The target is the bacterial protein uL18, a component of the large ribosomal subunit. The binder, a nanobody, is modelled against a site formed mainly by one helix and the strand and loop before it.

Target sequence: MATNDPREKRARRKRRIRKKVAGTAERPRLSVYRSNKHIYAQVIDDSASRSVVGLSDRSEAAKTDGDKTARARALGVAIAKLCQEKGITKVVFDRNGYKFHGRVRALAEGAREGGLEF

Starting nanobody: EVQLQASGGGLVQAGGSLRLSCAASGSFIMILYGAWYRQSPGKERELVAKSGVLRNDYADSVKGRFTISNDAAKNTVDLQMNSLKPEDTAVYYCNAIFLRKVGGQYSIPSVWGQGTQVTVSS

Here is the predicted structure of the unmutated complex.
């Protein structure tokens, strides 16, 4: 049932989006968040409402200069490695509304190179 | 901590070859990314080559002459440079991104090696 209520419209969009990209224990959701300087990724089991793996491109040395795309790709490879240690090889990729280019694309390519299927 | 040591530079005649090696040491799980850059006096540092799982990428000026390779067993990122030209004269720097775990936390630091001079005489 469609309504003009803004809250109901937003709730309907949320339910539709989860259906498309919802993760499970067997095939969790690889979700991406990007700021101007950094990129973050989580692998989420939506059925348990918990993050299984999470990592950002932040360095303990706090260095943010250099190739942002290279760091995003490296993050993707690292996420795939961590997933393999937990027996996860298949994910559903959730670009979280970002366009599939630049750092988001680089992260996805790195994750595939590291062995994740989506 | 993680360190990179670049080596293999030197003086060579035009048309010759050199192999640069970038050795990683310290506490890390793996190399996630490797690259070589160069810088001539008065110019900006430029990317020469970067490694990838599916393919490597090269600057147009070195395609067909230079080859980057990784050796996971030795933890090195090497640059084979053939058919050298005087224009290749520069200080060469390696860069790598690592997967580390410190105090239970994972990180992906980017580390630079010191430069190694390559001089190509005419």
């Amino acid at each position: 049932m469609a309504t003009n209520d803004p809250r109901e419209k937003r709730a309907r969009r949320k339910r539709r989006i989860r259906k498309k990209v919802a993760g499970t224990a067997e095939r969790p959701r690889l979700s991406v968040y990007r700021s101007n300087k950094h990129i973050y990724a989580q692998v989420i089991d939506d059925s348990a409402s918990r993050s299984v793996v999470g990592l950002s491109d932040r360095s303990e040395a706090a260095k943010t200069d250099g190739d942002k795309t290279a760091r995003a790709r490296a993050l993707g490879v690292a996420i795939a490695k961590l997933c393999q240690e937990k027996g996860i090889t298949k994910v559903v990729f959730d670009r979280n509304g970002y366009k599939f280019h630049g750092r988001v694309r680089a992260l996805a390519e790195g994750a595939r190179e590291g062995g994740l299927e989506f | 901590e993680v360190q990179l040591q670049a080596s293999g530079g030197g003086l060579v005649q035009a048309g010759g070859s050199l192999r640069l090696s970038c050795a990683a040491s310290g506490s890390f799980i793996m190399i996630l990314y490797g690259a070589w850059y160069r810088q001539s006096p008065g110019k900006e540092r430029e990317l020469v080559a970067k490694s990838g799982v599916l393919r490597n990428d090269y600057a147009d000026s070195v395609k067909g002459r230079f080859t980057i390779s990784n050796d996971a067993a030795k933890n090195t990122v090497d640059l084979q440079m053939n058919s050298l030209k005087p224009e290749d004269t520069a200080v060469y720097y390696c860069n790598a991104i690592f997967l580390r775990k410190v105090g239970g936390q994972y990180s992906i630091p980017s580390v630079w090696g010191q430069g190694t001079q390559v001089t190509v005489s005419s």

Numbering is sequential along each chain, not by an antibody scheme. The target's helix offers nonpolar side chains, including Ala70, Ala74, Leu75, Val77 and Ala78, while its loop from Ser56 to Thr64 is largely polar. All structures and changes in binding described here are computed, and none is confirmed by measurement.

## Variant 1: I108V

Ile108, in the binder's CDR3, rests against target Asp57 and Leu75. Shortening it to valine is predicted to be harmful. No reliable binding pose emerges, so the missing methyl group may be needed to fill space there.

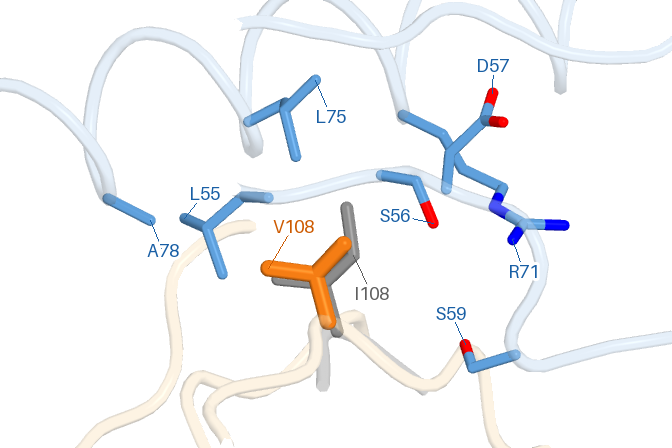
I108V, with the old side chain gray, the new one orange and target residues, including Asp57 and Leu75, blue. Dashes in these pictures mark polar contacts in a single prediction; a bond that most other predictions lack is treated as absent in the text.

## Variant 2: K50R/S107R

Binder Lys50 grazes target Asp67, and binder Ser107 grazes target Leu55 and Glu60. Placing arginine at both positions is predicted to be neutral, and the starting design is kept. Arg50 finds no steady partner and Arg107 only brushes Leu55, suggesting that neither adds much.

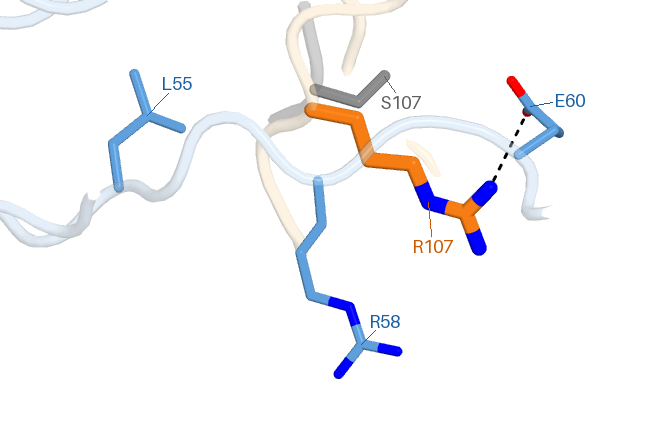
S107R beside target Leu55, Arg58 and Glu60.

## Variant 3: Y33Q/Y106F

Two binder tyrosines change: Tyr33, which contacts target Ala70, and Tyr106, which contacts target Leu82. The predicted effect is strongly negative. The nanobody cannot be placed reliably, and either the lost ring at 33 or the lost hydroxyl at 106 could be responsible.

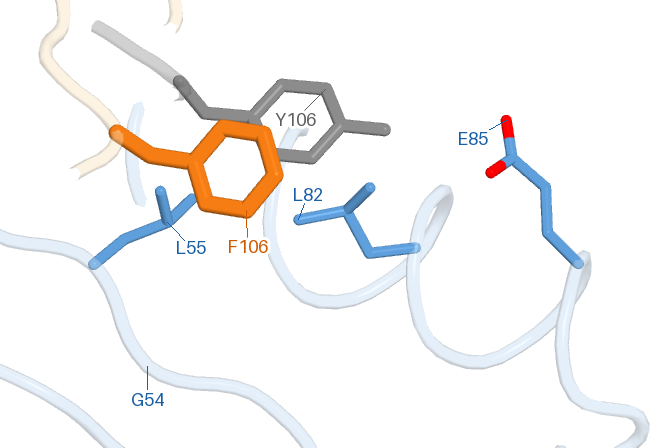
Y106F near target Leu55, Leu82 and Glu85.

## Variant 4: I31R/V53M

In the binder, Ile31 has no steady target contact, while Val53 lies against target Glu113. The pair is predicted to boost binding and is carried forward. Arg31 also lacks a partner, but Met53 reaches target Val77 as well as Glu113, and binder Ile108 gains contact with target Ser56. The longer methionine plausibly covers more of the nonpolar helix, although neither substitution is tested alone.

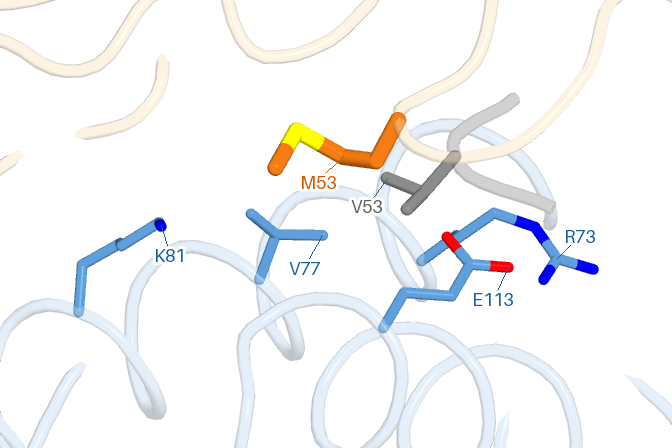
V53M with target Val77, Lys81 and Glu113.

## Variant 5: L54P/L99I

Binder Leu54 leans on target Glu113, and binder Leu99 just reaches target Ala78. Compared with the best design so far, this pair gives a large predicted loss. No dependable pose results; proline may distort CDR2, or isoleucine's branching may disturb CDR3.

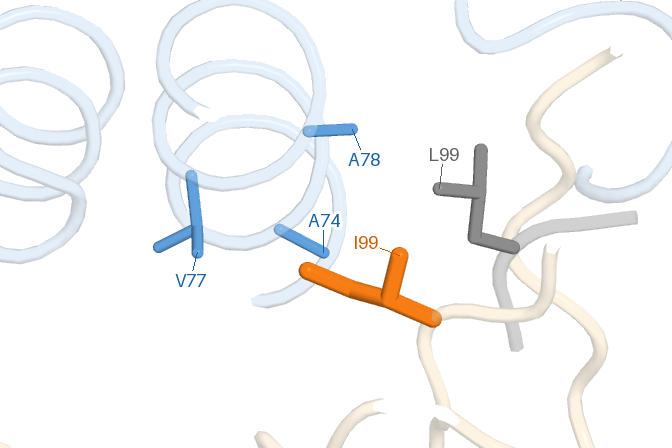
L99I facing target Ala74, Val77 and Ala78.

## Variant 6: I97F/S110H

Binder Ile97 sits on target Arg71 and Ala74, while binder Ser110 skims target Asp65 and Arg71. Enlarging both is predicted to be deleterious. Phe97 adds target Ala70, His110 has no steady contact, and the pose shifts. Binder Leu99 and Tyr106 gain packing, but Tyr33 leaves target Ala70 and Ile108 leaves target Ser56 and Asp57. The added bulk may force a poorer fit.

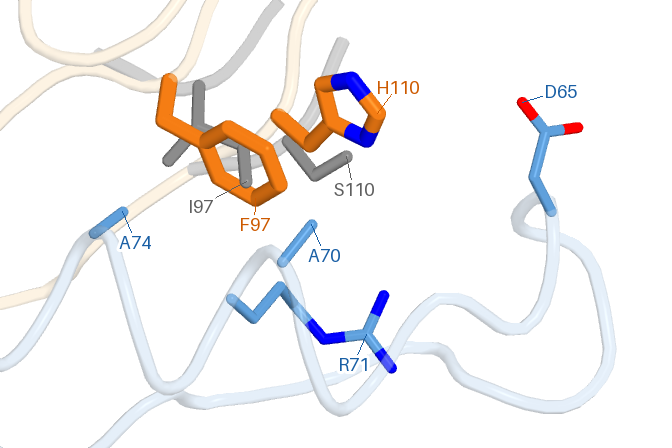
I97F/S110H with target Asp65, Ala70, Arg71 and Ala74.

## Variant 7: L32G/Y106F

Binder Leu32 covers target Ala74 and Val77, and binder Tyr106 meets target Leu82. These substitutions are predicted to diminish binding sharply, leaving no trustworthy pose. Glycine removes a nonpolar side chain and loosens the backbone, a plausible cause that cannot be separated from Y106F.

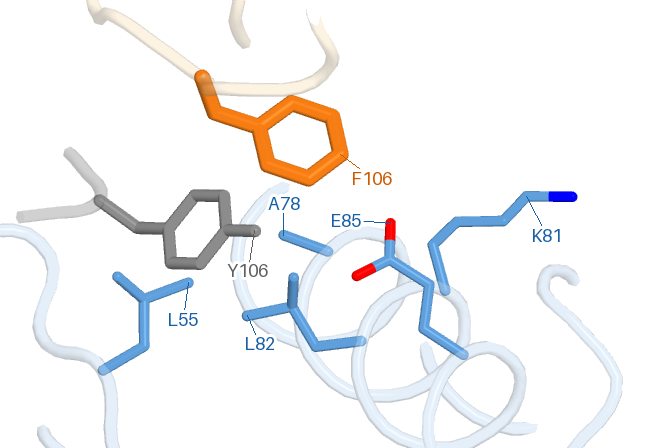
Y106F, laid onto the earlier design's pose, near target Leu55 and Leu82.

## Variant 8: I108Y

Tyrosine replaces binder Ile108, which nestles among target Ser56, Asp57 and Leu75. The predicted loss is large. The model settles on no clear pose, perhaps because the ring is too big for the space between loop and helix.

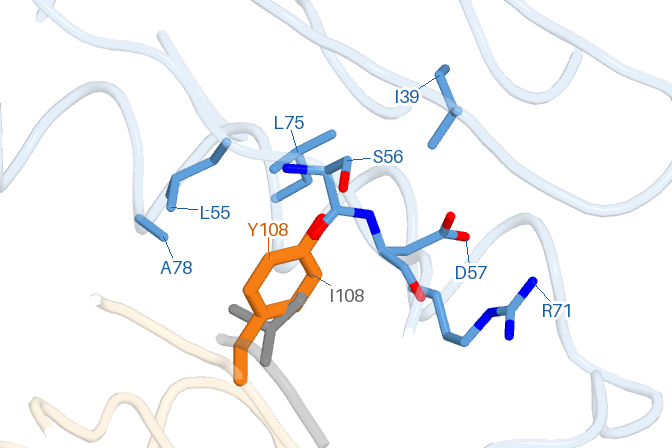
I108Y among target Ser56, Asp57 and Leu75.

## Variant 9: L32N

Binder Leu32, on target Ala74 and Val77, now changes alone. Asparagine is predicted to be very harmful, and the pose becomes uncertain. Its amide is close to leucine in size but needs hydrogen-bond partners, which this nonpolar patch probably cannot supply.

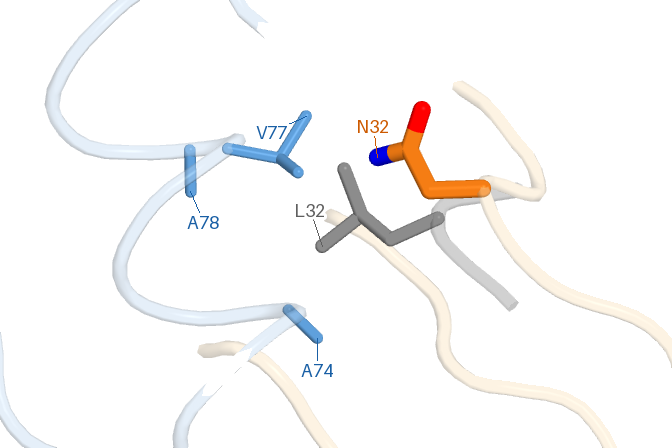
L32N, laid onto the earlier design's pose, over target Ala74, Val77 and Ala78.

## Variant 10: I97V

This substitution trims a methyl group from binder Ile97, which contacts target Arg71 and Ala74. Its predicted effect is strongly negative. No reliable pose remains, and valine may be too short to sit snugly on the helix.

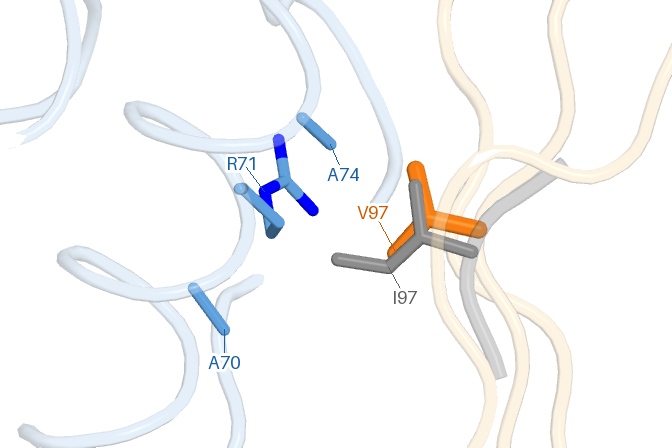
I97V opposite target Ala70, Arg71 and Ala74.

## Variant 11: Y33L/I108V

Binder Tyr33 touches target Ala70, and binder Ile108 touches target Ser56, Asp57 and Leu75. Shrinking both is predicted to diminish binding. Leu33 covers target Ala70 and Ala74, and binder Leu99 and Tyr106 gain packing, but Val108 keeps only Leu75. Lost contact with the loop is a likely cause, consistent with the predicted loss for I108V alone.

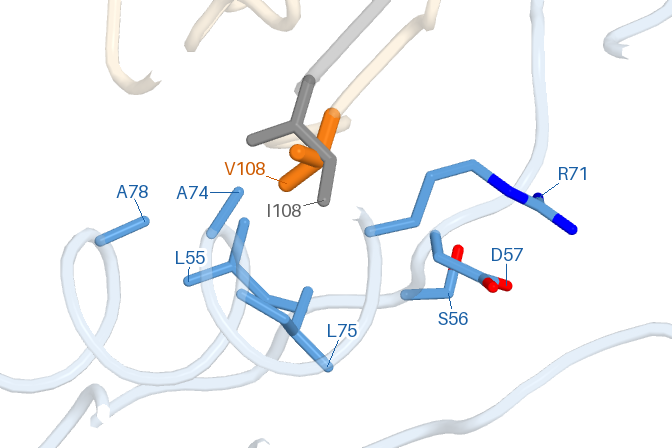
I108V with target Ser56, Asp57 and Leu75.

## Variant 12: I97W

Tryptophan takes the place of binder Ile97 against target Arg71 and Ala74. It is predicted to be highly deleterious, with no convincing pose. Since smaller and larger residues both fare poorly, this position seems to require a particular shape as well as a nonpolar surface.

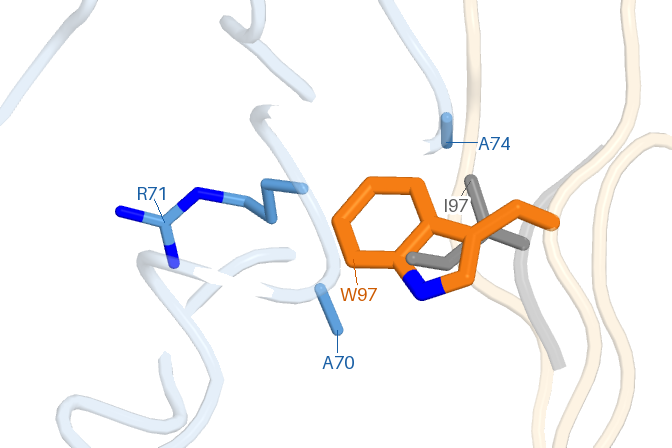
I97W beside target Ala70, Arg71 and Ala74.

## Variant 13: P109I

Binder Pro109 makes only glancing contact with target Ser59. Isoleucine brings a large predicted gain and joins I31R/V53M in the best design so far.

The new side chain merely brushes target Arg58 and Ser59, but its neighbours engage differently. Binder Ser107 now lies against Arg58, and binder Ile108 exchanges its packing on target Ser56 for backbone-to-backbone hydrogen bonds with Ser56 and Arg58. Proline restricts backbone geometry, so its removal probably lets CDR3 pair with the target loop much as two strands do. A substitution can thus matter through contacts that other residues make.

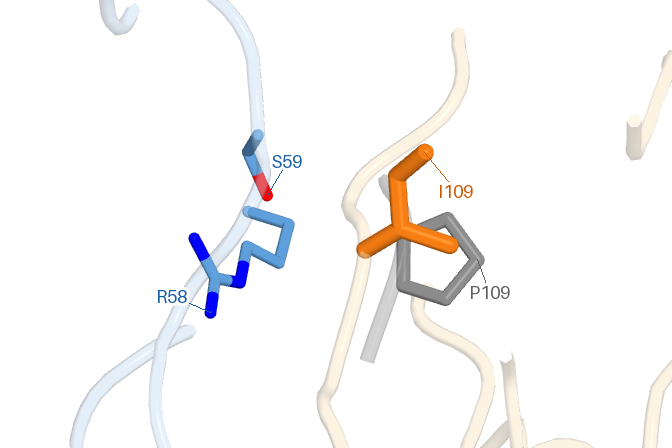
P109I next to target Arg58 and Ser59.

## Variant 14: I108V/I109P

Besides its backbone bonds, binder Ile108 now contacts target Asp57, Arg71 and Leu75, while Ile109 skims the target loop. Introducing valine and restoring proline is predicted to be very harmful. Val108 retains only Leu75, and Pro109 grazes target Ser59. Binder Ser110 loses hydrogen bonds to target Ser59 and Asp67, and binder Trp112 leaves target Lys63. Proline presumably undoes the pairing, and valine may add to the damage.

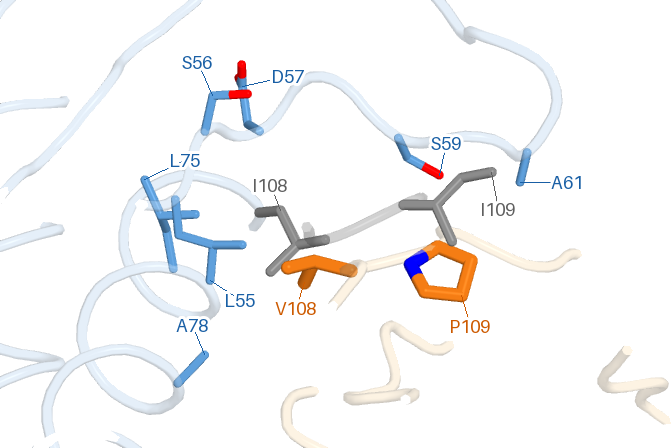
I108V/I109P with target Ser56, Asp57, Ser59 and Leu75.

## Variant 15: I109V/S110N

Binder Ile109 lightly touches target Arg58 and Ser59, while binder Ser110 hydrogen-bonds to target Ser59 and Asp67 and rests on Arg71. Changing both produces a large predicted loss. Val109 has no steady contact, Asn110 bonds instead to the backbone of target Asp65, and binder Ile108 loses its backbone bonds. Added packing by binder Met30 and Met53 apparently cannot make up for the disrupted pairing.

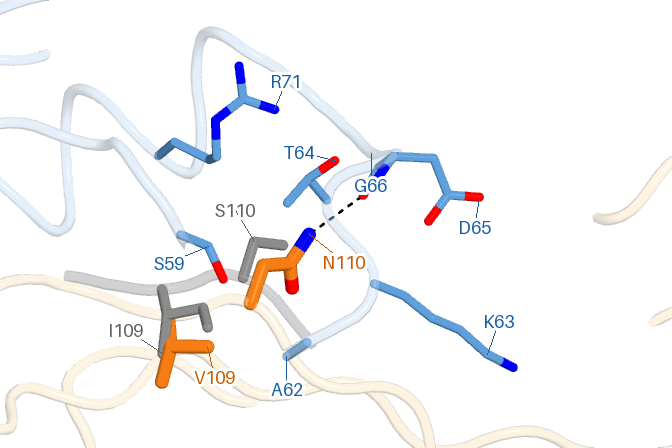
I109V/S110N near target Ser59, Asp65 and Arg71.

## Variant 16: R100K/I108Y

Binder Arg100 has no steady partner in the best design so far, whereas Ile108 engages both the target's loop and its helix. The predicted effect is strongly negative, and no pose is well defined. Tyrosine is the likelier cause, given its earlier result alone.

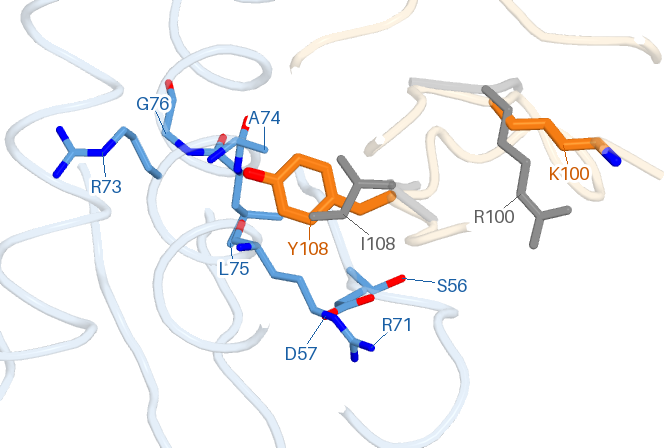
R100K/I108Y, laid onto the earlier design's pose, with target Asp57, Arg71 and Leu75.

## Variant 17: S107N/I108L

Binder Ser107 lies on target Arg58, and binder Ile108 bonds to the same loop while reaching target Arg71 and Leu75. This pair is predicted to be severely deleterious. The nanobody has no dependable placement; leucine's different branching may fit badly, though asparagine could also interfere.

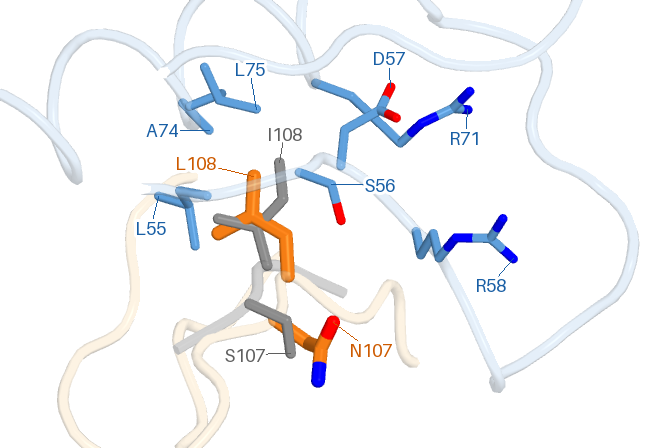
S107N/I108L among target Ser56, Asp57, Arg58 and Leu75.

## Variant 18: I97P/L99F

Binder Ile97 covers target Ala70, Arg71 and Ala74, and binder Leu99 grazes target Leu55, Ala78 and Leu82. The substitutions are predicted to diminish binding greatly. Without a reliable pose, contacts cannot explain this, but proline may deform the base of CDR3 or phenylalanine may crowd the helix.

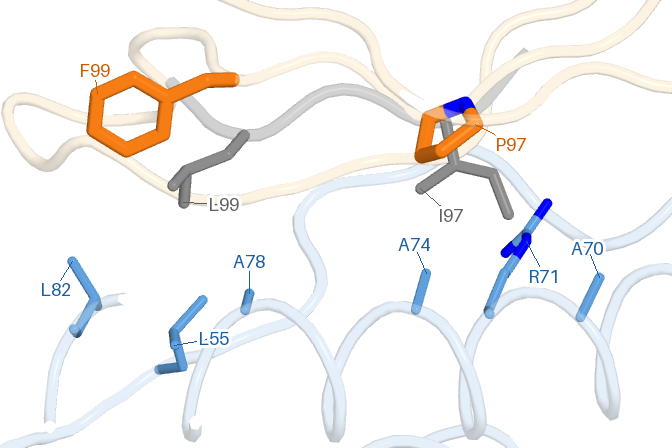
I97P/L99F, laid onto the earlier design's pose, along target Ala70, Ala74, Ala78 and Leu82.

## What the target wants

The best design overall carries I31R/V53M/P109I, with a confidently modelled interface and a large predicted gain over the start.

Final nanobody: EVQLQASGGGLVQAGGSLRLSCAASGSFIMRLYGAWYRQSPGKERELVAKSGMLRNDYADSVKGRFTISNDAAKNTVDLQMNSLKPEDTAVYYCNAIFLRKVGGQYSIISVWGQGTQVTVSS

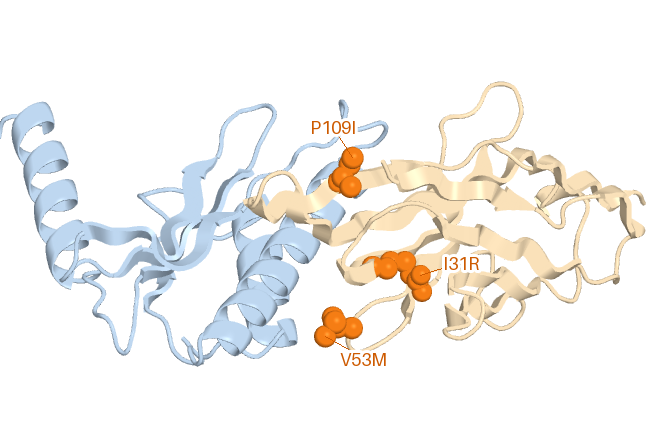
The final complex, with the target pale blue, the binder pale orange and side chains that differ from the start as orange spheres.

Along the target helix, the predictions favor closely fitting nonpolar side chains: binder Leu32 over target Ala74, Val77 and Ala78, and binder Ile97 over target Ala70, Arg71 and Ala74. Around them, binder Tyr33, Met53, Leu54 and Tyr106 meet target Ala70, Val77, Glu113 and Leu82, respectively, though their individual contributions are not isolated.

Along the target loop, the predictions favor backbone pairing. Binder Ile108 bonds to target Ser56 and Arg58 while its side chain reaches Leu75, an arrangement that appears with isoleucine in place of proline at 109. The binder's small, polar Ser110 bonds to target Ser59 and Asp67, and its framework aromatics Tyr37 and Trp112 extend the interface to target Lys63, Thor64 and Asp67.

The predictions argue against proline at binder position 109, a polar replacement for Leu32, and either valine or an aromatic ring at 97 or 108. Extra packing elsewhere is not expected to repay a weakened hold on the target loop.